# Helical minibinder variants against the strand face of a ribosome hibernation promoting factor

## The site and the starting design

The binding site on this target poses a mixed chemical problem. Its strands expose hydrophobic surface at Phe40, Leu66 and Phe67, but acidic residues (Glu56, Glu65) and basic ones (Arg8, Lys64) sit close by, and a neighbouring helix adds Lys85, Gln89 and Lys92. A binder must cover the greasy patches without leaving charged or polar groups poorly matched. The target is the ribosome hibernation promoting factor from Betaproteobacteria, a member of a protein family that helps hold ribosomes in an inactive state.

Target sequence: MNLKINSRHVEVTPGMREHLEAGFAKIRKHFDHVIDASAFLIVDKAKEKDLRQTAEITIHLKGKELFAQAHHSDLYHAMDAVVDKLERQVVKHKEKIQDHHHEKHLD

The starting design was a helical minibinder of 77 residues.

Starting binder sequence: DREFERAYRGMMEQAAEVFPEGRSDPEFRRLMARGLALRREYRRRGSADEDFLERFREARRELMTRYEAIEDALERR

Folding the sequences together gives this model.
Amino acid sequence: MNLKINSRHVEVTPGMREHLEAGFAKIRKHFDHVIDASAFLIVDKAKEKDLRQTAEITIHLKGKELFAQAHHSDLYHAMDAVVDKLERQVVKHKEKIQDHHHEKHLD
Amino acid sequence: DREFERAYRGMMEQAAEVFPEGRSDPEFRRLMARGLALRREYRRRGSADEDFLERFREARRELMTRYEAIEDALERR
Repeated sequence: MNLKINSRHVEVTPGMREHLEAGFAKIRKHFDHVIDASAFLIVDKAKEKDLRQTAEITIHLKGKELFAQAHHSDLYHAMDAVVDKLERQVVKHKEKIQDHHHEKHLD
Repeated sequence: DREFERAYRGMMEQAAEVFPEGRSDPEFRRLMARGLALRREYRRRGSADEDFLERFREARRELMTRYEAIEDALERR
């Protein structure tokens, strides 16, 4: 799987990559046609400590791009939150495809 | 440069999932208009430098936050 990780004010570690890849394995259990993903990991100088870490992830599915974001005081928690949001979006996308197939195959 | 157009299209398609309720939300409309203005700026300039991309990411962050609030309200029914 092609996962591009970019960052601002934080060094991307092998542990961060491994964490995201494990999260994407959960997403692929629902929809195995994930083409690629792009992550942007940010440490901001926000006034609120519990919002200083941001994860933004875009995933490219066949025919669709999905985006999610999360803020947290800990970057790993932010990544987990984004993965959870993307999992929900993927399930919704899968349901829309299935509904269109049912309508298209009425008979 | 084509990355911006793809990301912009994905954002707008995702935001449209809360229509028509999103259309009646003044803040959501303002944030959508900001996205449109950024796309017009991009087309006028012909490129996206890092300052432009940072402004786009901030605009996307705010729009998608409002998108999620509207979606959550709809699902609570």

Its first and fourth helices faced the target. On helix 1, Arg6 paired with target Glu65, Gln14 hydrogen-bonded through its side chain to the backbone of Phe67 and also to Gln89, and Glu17 lay near Lys64 and Lys96. On helix 4, Arg60 and Arg61 paired with Glu56, Met64 covered Phe67, Thr65 hydrogen-bonded to Gln69, and Glu54, Glu68, Glu71 and Glu75 met basic residues. Both the structures and the binding outcomes below were computed, not measured.

## Arg6Tyr/Gln14Val/Arg60Tyr

This variant altered three contact residues of the starting design. Arg6 formed a salt bridge with target Glu65, Gln14 held the Phe67 backbone and Gln89, and Arg60 paired with Glu56 while lying against Phe67.

The combination probably impaired binding, and the predicted loss was large. The starting design remained the current lead. The model no longer placed the binder with confidence, so no new contacts could be read. A likely contributor was the loss of polar partners, since valine cannot replace the hydrogen bonds of glutamine and tyrosine carries no positive charge for the target's acids.

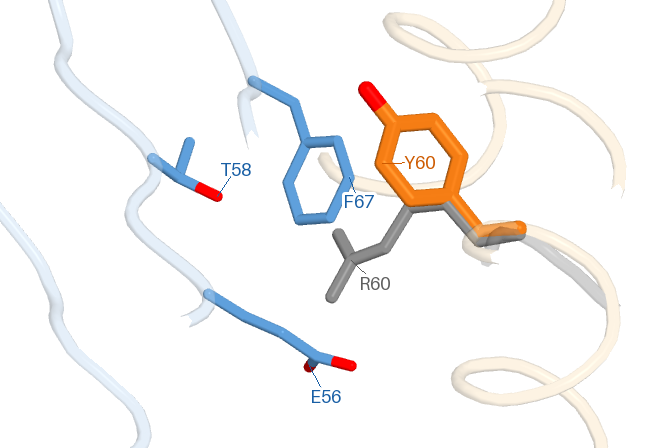
Arg60Tyr laid onto the earlier design's pose, with the old side chain in gray, the new one in orange and target residues Glu56, Thr58 and Phe67 in blue. These views use one predicted model apiece and draw its polar contacts as dashes; only those that persist from model to model count as bonds in the text.

## Gln14Arg/Arg60Phe

Here Gln14, with its hydrogen bonds to the Phe67 backbone and Gln89, became arginine. Arg60, which paired with target Glu56 and packed against Phe67, became phenylalanine.

With both substitutions made, predicted binding to the target went down sharply, and the starting design stayed in place as the lead. Again the complex had no reliable predicted arrangement. Arginine is polar but longer than glutamine and charged, so it may not have fitted the space that Gln14 occupied. The two substitutions were not separated, and either could have contributed.

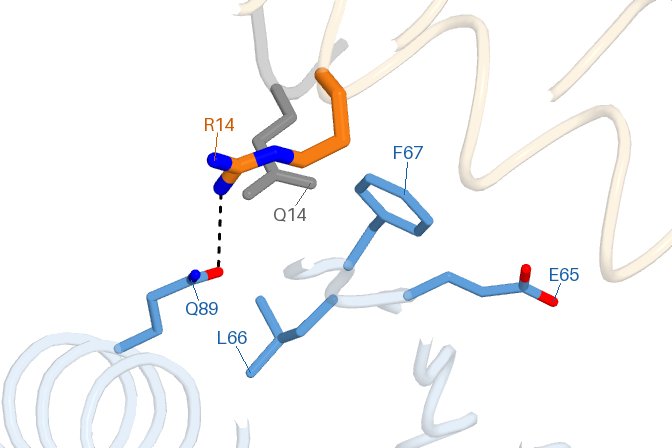
Gln14Arg beside target residues Glu65, Leu66, Phe67 and Gln89.

## Ala7Lys/Gly35Val/Met64Trp

Ala7, on helix 1, made only slight contact with target Glu65. Gly35, on helix 3, had no steady contact with the target. Met64, on helix 4, rested on Phe67.

With these three in the binder, modelled affinity for the target rose clearly, and the variant became the current lead. Lys7 gained a hydrogen bond to target Ser38, and Trp64 covered Gln69 as well as Phe67. The broad aromatic ring of tryptophan probably suited this hydrophobic spot. Val35 still touched nothing on the target, so the contacts give it no evident role, and the gain cannot be divided among the three.

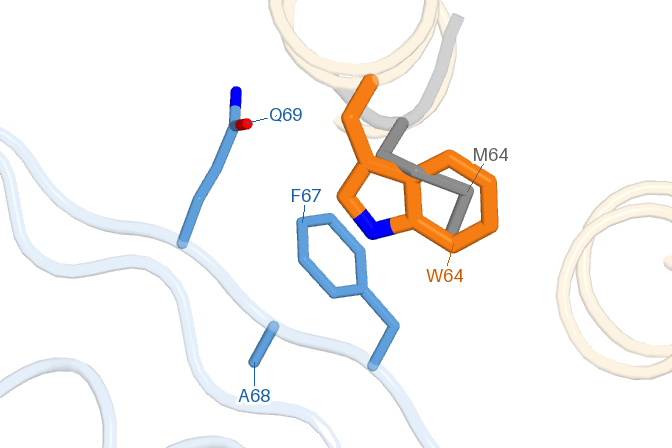
Met64Trp beside target residues Phe67, Ala68 and Gln69.

## Ala15Leu/Phe19Glu/Glu54Met

Ala15 on helix 1 and Phe19 in the following loop had no steady target contacts. Glu54 on helix 4 packed against target Arg8 and formed a salt bridge with it.

Checked in silico, the set looked like a clear binder upgrade, and it replaced the previous lead. Met54 still packed on Arg8 without the salt bridge, while the unchanged Glu13 gained one with target Lys64. Leu15 and Glu19 remained away from the target. The contacts do not settle the source of the gain, though they suggest that packing on Arg8 could suffice without a charge pair there.

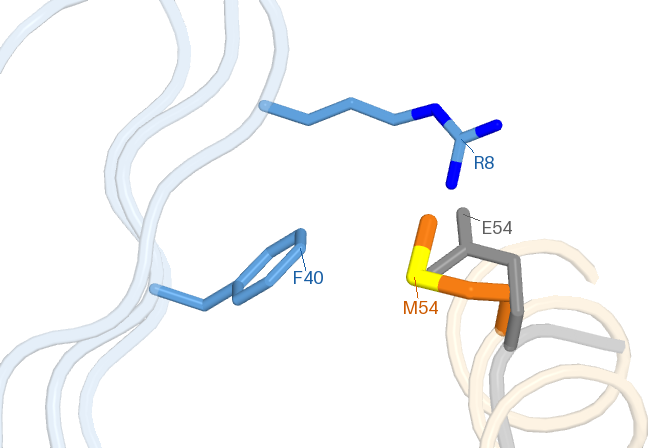
Glu54Met beside target residues Arg8 and Phe40.

## Gly10Tyr/Gln14Leu/Thr65Ala

In the current lead, Gly10 only grazed target Glu65. Gln14 packed on Leu66 in addition to its hydrogen bonds with the Phe67 backbone and Gln89, and Thr65 hydrogen-bonded to Gln69.

This combination probably impaired binding, again with a large predicted loss, and it was not carried forward. No dependable pose was obtained. Leucine is similar in size to glutamine but cannot form side-chain hydrogen bonds, and alanine lacks the hydroxyl of threonine, so lost polar contacts are a plausible cause. The bulk added at position 10 may also have mattered.

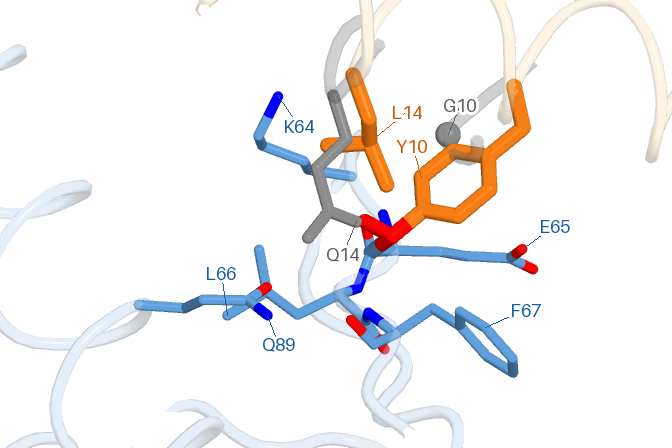
Gln14Leu and Gly10Tyr beside target residues Lys64, Glu65, Leu66, Phe67 and Gln89.

## Arg6Asn/Gln14Phe/Glu75Lys

Arg6 in the lead lay against target His60 and Glu65 and formed a salt bridge with the latter. Gln14 contacted Leu66, the Phe67 backbone and Gln89. Glu75, near the end of helix 4, paired with target Lys92.

With the three made together, predicted binding to the target fell far below that of the lead, which was kept. The interface could not be modelled with confidence. Charge offers one reasonable explanation: asparagine cannot pair with Glu65 as arginine does, and Lys75 would bring a positive charge towards Lys92. Phenylalanine also lacks the hydrogen-bonding groups of Gln14.

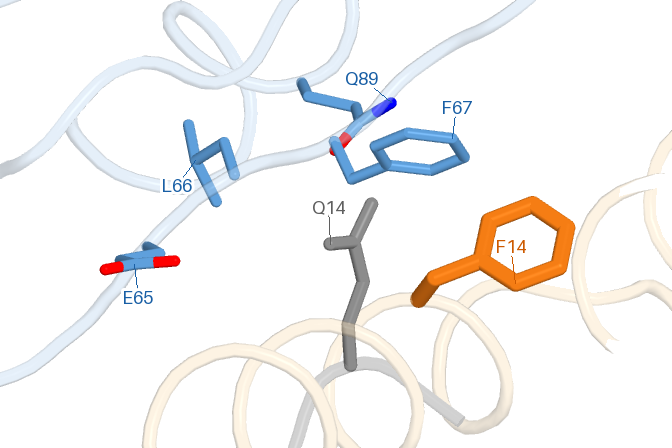
Gln14Phe beside target residues Glu65, Leu66, Phe67 and Gln89.

## Arg6Ile/Arg57Lys/Thr65Ser

Arg6 again lost its place beside target His60 and Glu65, this time to isoleucine. Arg57, which packed on Phe40, became lysine, and Thr65, hydrogen-bonded to Gln69, became serine.

When these went into the binder, modelled affinity for the target dropped steeply, and the lead was unchanged. The prediction gave no trustworthy placement for any of the three new side chains. Isoleucine cannot pair with Glu65, which may explain part of the loss. The other two were conservative substitutions, and their share is unknown.

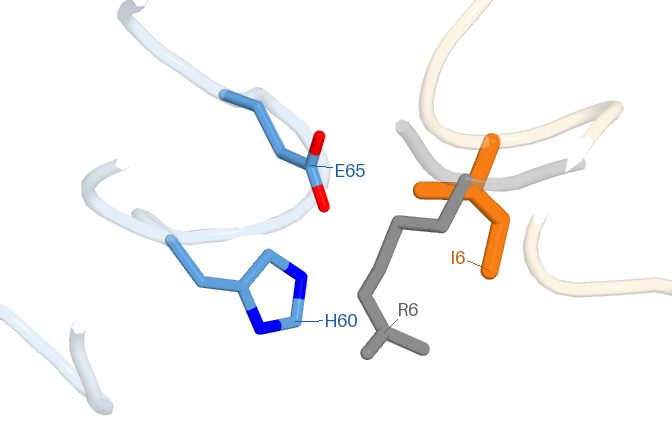
Arg6Ile beside target residues His60 and Glu65.

## Arg60Ile/Arg61Gly/Glu71Leu

All three positions lie on helix 4. Arg60 paired with target Glu56 and packed on Phe67. Arg61 also paired with Glu56, lay against Gln69 and His71, and made a backbone hydrogen bond to Gln69. Glu71 formed a salt bridge with Lys92.

Checked in silico, the set looked like a wash, and the earlier design was retained as lead. Ile60 and Leu71 had no steady target contacts, while Gly61 kept the backbone hydrogen bond, which does not depend on a side chain. Met11 newly packed on Phe67, whereas Glu13 lost its salt bridge with Lys64. That new packing may have offset some of the lost charge pairs, which were evidently not all essential in this setting.

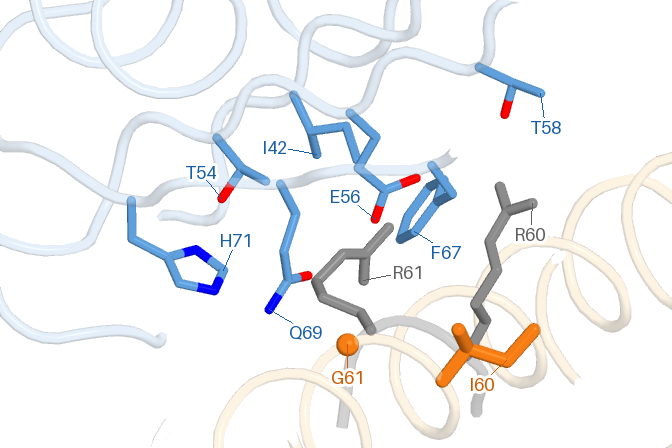
Arg61Gly and Arg60Ile beside target residues Ile42, Thr54, Glu56, Thr58, Phe67, Gln69 and His71.

## Gln14Leu/Glu17Leu/Arg60Trp

Gln14 held its contacts with target Leu66, Phe67 and Gln89. Glu17, further along helix 1, paired with Lys96, and Arg60 paired with Glu56 and packed on Phe67.

The combination probably impaired binding, and severely so in the prediction, leaving the lead as it stood. No confident complex was recovered. Two charged residues and one hydrogen-bonding residue had given way to largely hydrophobic ones, so unmatched polar groups on the target are a likely reason. Which position mattered most cannot be told from this variant alone.

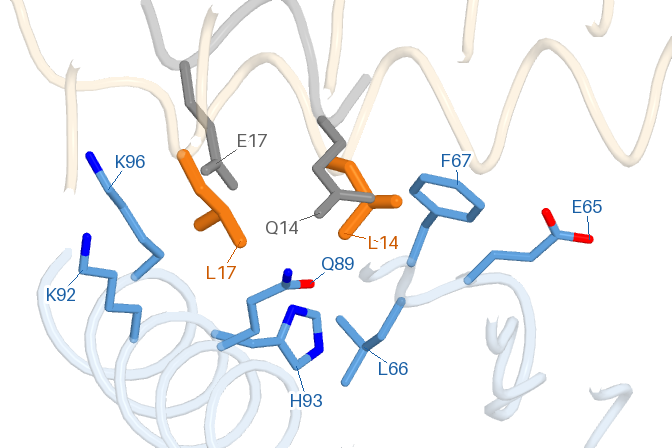
Gln14Leu and Glu17Leu beside target residues Glu65, Leu66, Phe67, Gln89, Lys92, His93 and Lys96.

## Lys7Leu/Glu17Leu/Glu71Trp

Lys7 hydrogen-bonded to target Ser38 and packed on Thr58. Glu17 and Glu71 formed salt bridges with Lys96 and Lys92, respectively.

With these substitutions made, predicted binding to the target went down by a wide margin, and the lead was kept. The binder could still be placed. Leu7 only brushed Thr58 and Glu65, Leu17 had slight contact with Lys96, and Trp71 packed on Lys92. Gln14 gained packing on Phe67, but Arg6 lost its contact with His60. The likely cost was the exchange of a hydrogen bond and two charge pairs for weaker, mostly nonpolar contact.

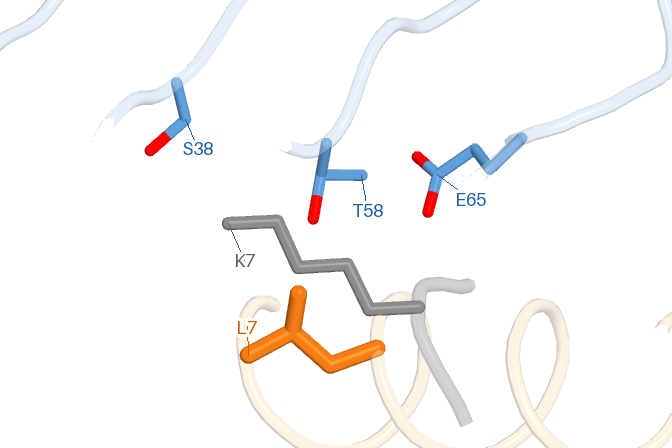
Lys7Leu beside target residues Ser38, Thr58 and Glu65.

## Lys7Ser/Glu13Asp/Arg60Lys

Lys7 contacted target Ser38 and Thr58, Glu13 paired with Lys64, and Arg60 paired with Glu56 while packing on Phe67.

With the three in the binder, modelled affinity for the target fell heavily, and the variant was set aside. Ser7 made only light contact with Glu65, and Asp13 hardly reached Lys64. Lys60 still packed on Phe67 but lost its pairing with Glu56, and Met54 lost its packing on Arg8. Serine and aspartate are shorter than the residues they replaced, which probably cost reach at positions 7 and 13.

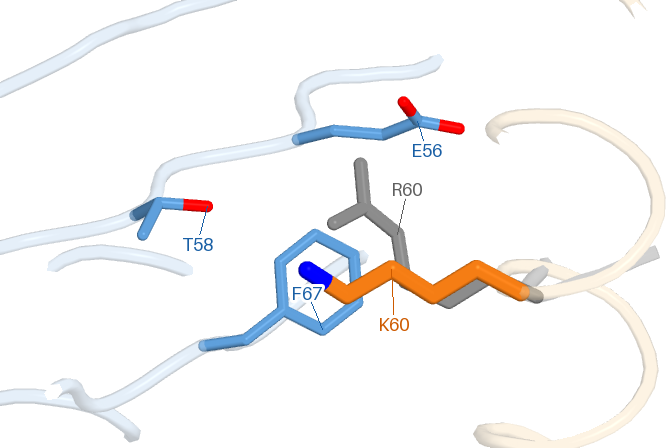
Arg60Lys beside target residues Glu56, Thr58 and Phe67.

## Trp64Phe/Glu68Arg

Trp64 on helix 4 covered target Phe67 and Gln69. Glu68, one turn further on, formed a salt bridge with Lys85.

Checked in silico, the pair looked like a severe binder downgrade, and the lead held its place. The predicted complex was no longer well defined. Arg68 would present a positive charge to Lys85, so repulsion is a sensible explanation. Phenylalanine remains aromatic but is smaller than tryptophan, and its separate effect was not resolved.

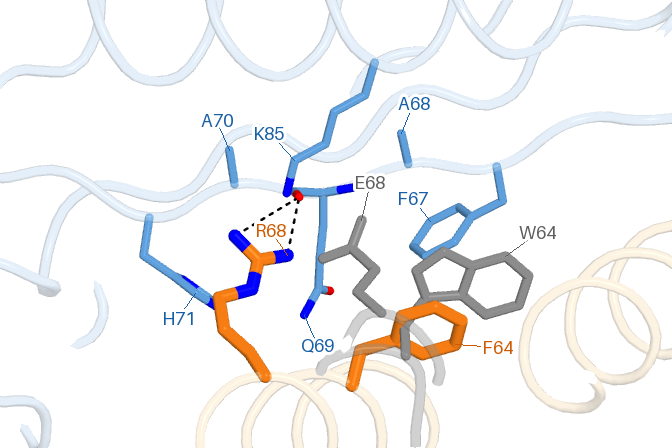
Trp64Phe and Glu68Arg beside target residues Phe67, Ala68, Gln69, Ala70, His71 and Lys85.

## Glu68Gln/Glu71Ala

These two helix 4 residues each formed a salt bridge with a target lysine, Glu68 with Lys85 and Glu71 with Lys92.

The double substitution probably impaired binding, with a large predicted drop, and it was not adopted. Gln68 touched Lys85 only lightly, and Ala71 had no steady contact. Neither new side chain carries a negative charge, so the loss of both lysine pairings is the likeliest reason. The variant did not show how the cost was shared.

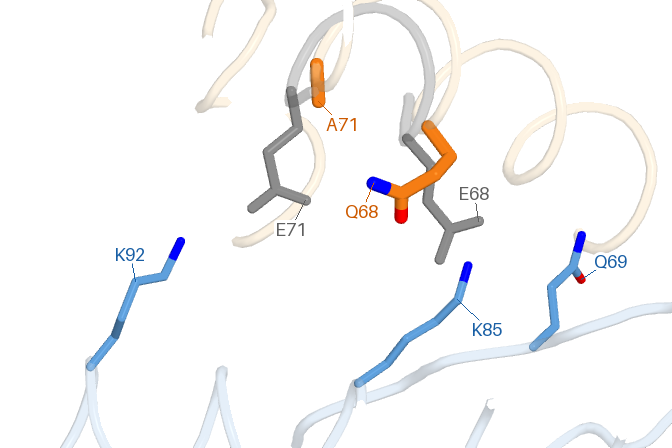
Glu68Gln and Glu71Ala beside target residues Gln69, Lys85 and Lys92.

## Lys7Arg/Glu13Asp/Arg57Lys

Every substitution here preserved charge. Lys7 contacted target Ser38 and Thr58, Glu13 paired with Lys64, and Arg57 packed on Phe40.

With these made, predicted binding to the target went down, plainly but less drastically than in the most damaging variants, and the lead stayed. Arg7 kept the hydrogen bond to Ser38 but not the packing on Thr58. Lys57 still packed on Phe40, while Asp13 had only slight contact with Lys64. The shorter aspartate probably weakened that pairing, so charge alone did not make up for side-chain length.

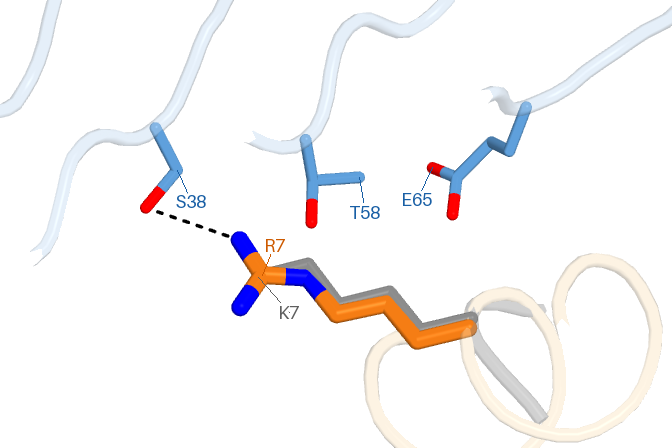
Lys7Arg beside target residues Ser38, Thr58 and Glu65.

## Glu17Met/Arg57Lys/Glu71Met

Glu17 and Glu71 paired with target Lys96 and Lys92. Arg57 packed on Phe40.

When these were put into the binder, modelled affinity for the target collapsed relative to the lead, which was retained. No reliable pose remained. Methionine is uncharged, so both lysine pairings were removed together, and this may have contributed. Lys57 had kept its packing on Phe40 in the preceding variant, but its part in this result remains open.

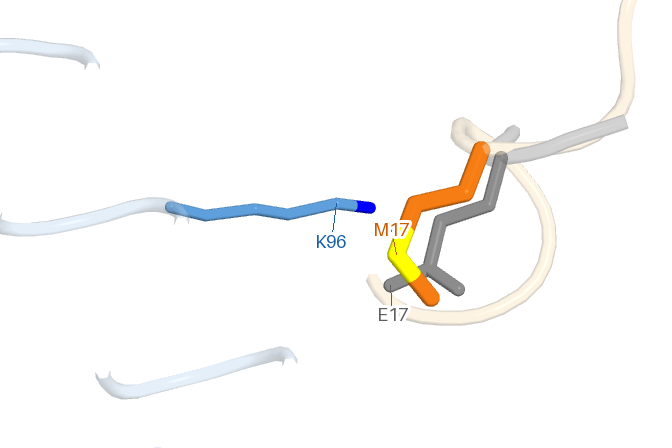
Glu17Met laid onto the earlier design's pose, beside target residue Lys96.

## Gln14Asn/Arg60Gln/Glu75Ser

Gln14 made its usual contacts with target Leu66, the Phe67 backbone and Gln89. Arg60 paired with Glu56 and packed on Phe67, and Glu75 paired with Lys92.

Checked in silico, the set looked like a marked binder downgrade, and nothing was carried forward. The model found no secure arrangement. Asparagine has the same amide group as glutamine on a shorter side chain, so reach may have been the limitation at position 14. The loss of charge at the other two positions could also have contributed.

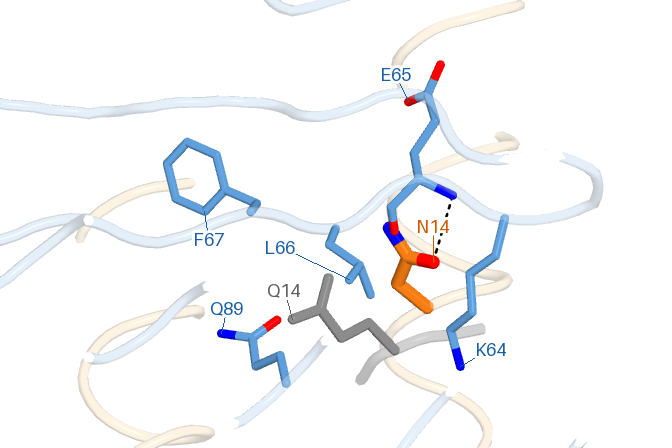
Gln14Asn beside target residues Lys64, Glu65, Leu66, Phe67 and Gln89.

## Met54Trp/Arg60Glu/Arg61Leu

Met54 packed on target Arg8. Arg60 and Arg61 both paired with Glu56, with Arg60 also on Phe67 and Arg61 also contacting Gln69 and His71.

The combination probably impaired binding, with a very large predicted loss, and the lead was unaltered. The binder could not be placed with confidence. Glu60 would set a negative charge near Glu56, where an arginine had been, so repulsion is a likely factor. The separate effects of Trp54 and Leu61 were not resolved.

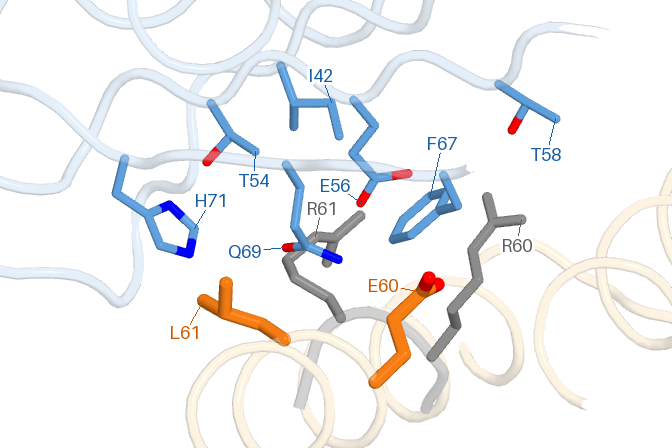
Arg61Leu and Arg60Glu beside target residues Ile42, Thr54, Glu56, Thr58, Phe67, Gln69 and His71.

## Leu36Arg/Glu71Gln

Leu36, on helix 3, had no steady contact with the target. Glu71, on helix 4, formed a salt bridge with Lys92.

With both substitutions made, predicted binding to the target went up clearly, and this variant became the current lead. Arg36 still made no steady contact, and Gln71 only skimmed Lys92. The contacts therefore do not explain the gain. They do indicate that the Glu71 salt bridge could be given up in this combination.

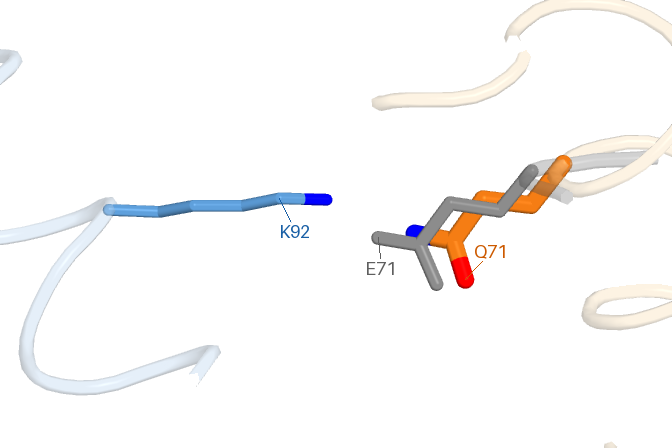
Glu71Gln beside target residue Lys92.

## Arg6Asp/Gln14Ser/Glu68Gln

Arg6 paired with target Glu65 and packed on His60. Gln14 contacted Leu66, the Phe67 backbone and Gln89, and Glu68 paired with Lys85.

With the three in the binder, modelled affinity for the target fell very far, and the lead was kept. The whole pose shifted. Asp6 had only slight contact with His60, Ser14 hydrogen-bonded to the Glu65 backbone instead, and Gln68 moved onto Ala68 and Gln69. Glu17 gained a salt bridge with Lys64, and Arg60 and Trp64 gained contacts with Glu65, but Lys7 and Met54 lost theirs. Asp6 and Glu65 are both acidic, so repulsion may have helped displace the binder.

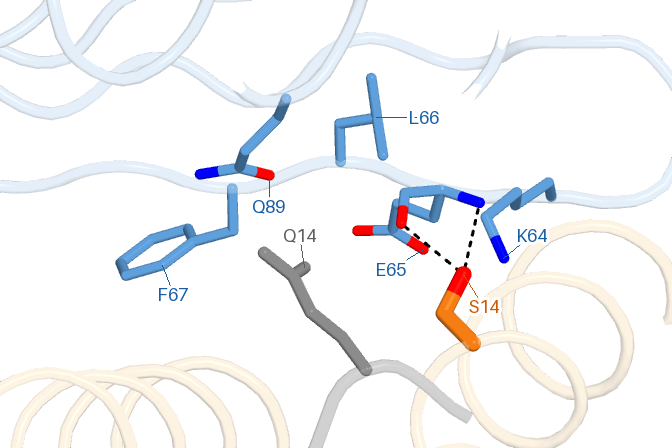
Gln14Ser beside target residues Lys64, Glu65, Leu66, Phe67 and Gln89.

## The final design

The best design overall was the Leu36Arg/Glu71Gln variant, which also carried Ala7Lys, Ala15Leu, Phe19Glu, Gly35Val, Glu54Met and Met64Trp. It was predicted to bind far better than the starting design, with a confidently modelled interface.

Final binder sequence: DREFERKYRGMMEQLAEVEPEGRSDPEFRRLMARVRALRREYRRRGSADEDFLMRFREARRELWTRYEAIQDALERR

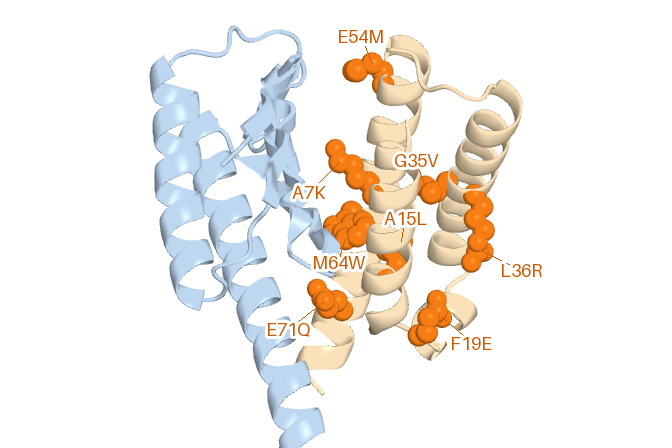
The whole final complex, with the target in pale blue, the binder in pale orange and the side chains that differ from the start shown as orange spheres.

## What this target wants from a binder

The predictions favored two helices that combine a few hydrophobic contacts with well-matched polar ones. Position 14 gave the most consistent signal. Valine, arginine, leucine, phenylalanine, asparagine and serine all coincided with large predicted losses, so glutamine is best kept there, although other substitutions were always present. Arginine at position 6 likewise appears to suit Glu65, and no replacement fared well in combination.

On helix 4, a broad aromatic residue at position 64 is favored over Phe67 and Gln69, and an acid at position 68 opposite Lys85. Threonine at 65 is the safer choice beside Gln69. Methionine at 54 worked on Arg8. Lysine at 7 suits Ser38 and Thr58, and glutamate at 13 seems preferable to the shorter aspartate near Lys64. These preferences also come from combined substitutions.

Other positions were more forgiving. Arg60 and Arg61 pair with Glu56, yet isoleucine and glycine there were tolerated together in one variant, though other changes at these positions accompanied large losses. Glu71 could become glutamine in a better design, so its charge is not strictly required.

The main things to avoid are positive charge facing Lys85, negative charge facing Glu56 or Glu65, and the removal of several polar contacts at once. Whether any of these designs binds in reality remains unknown.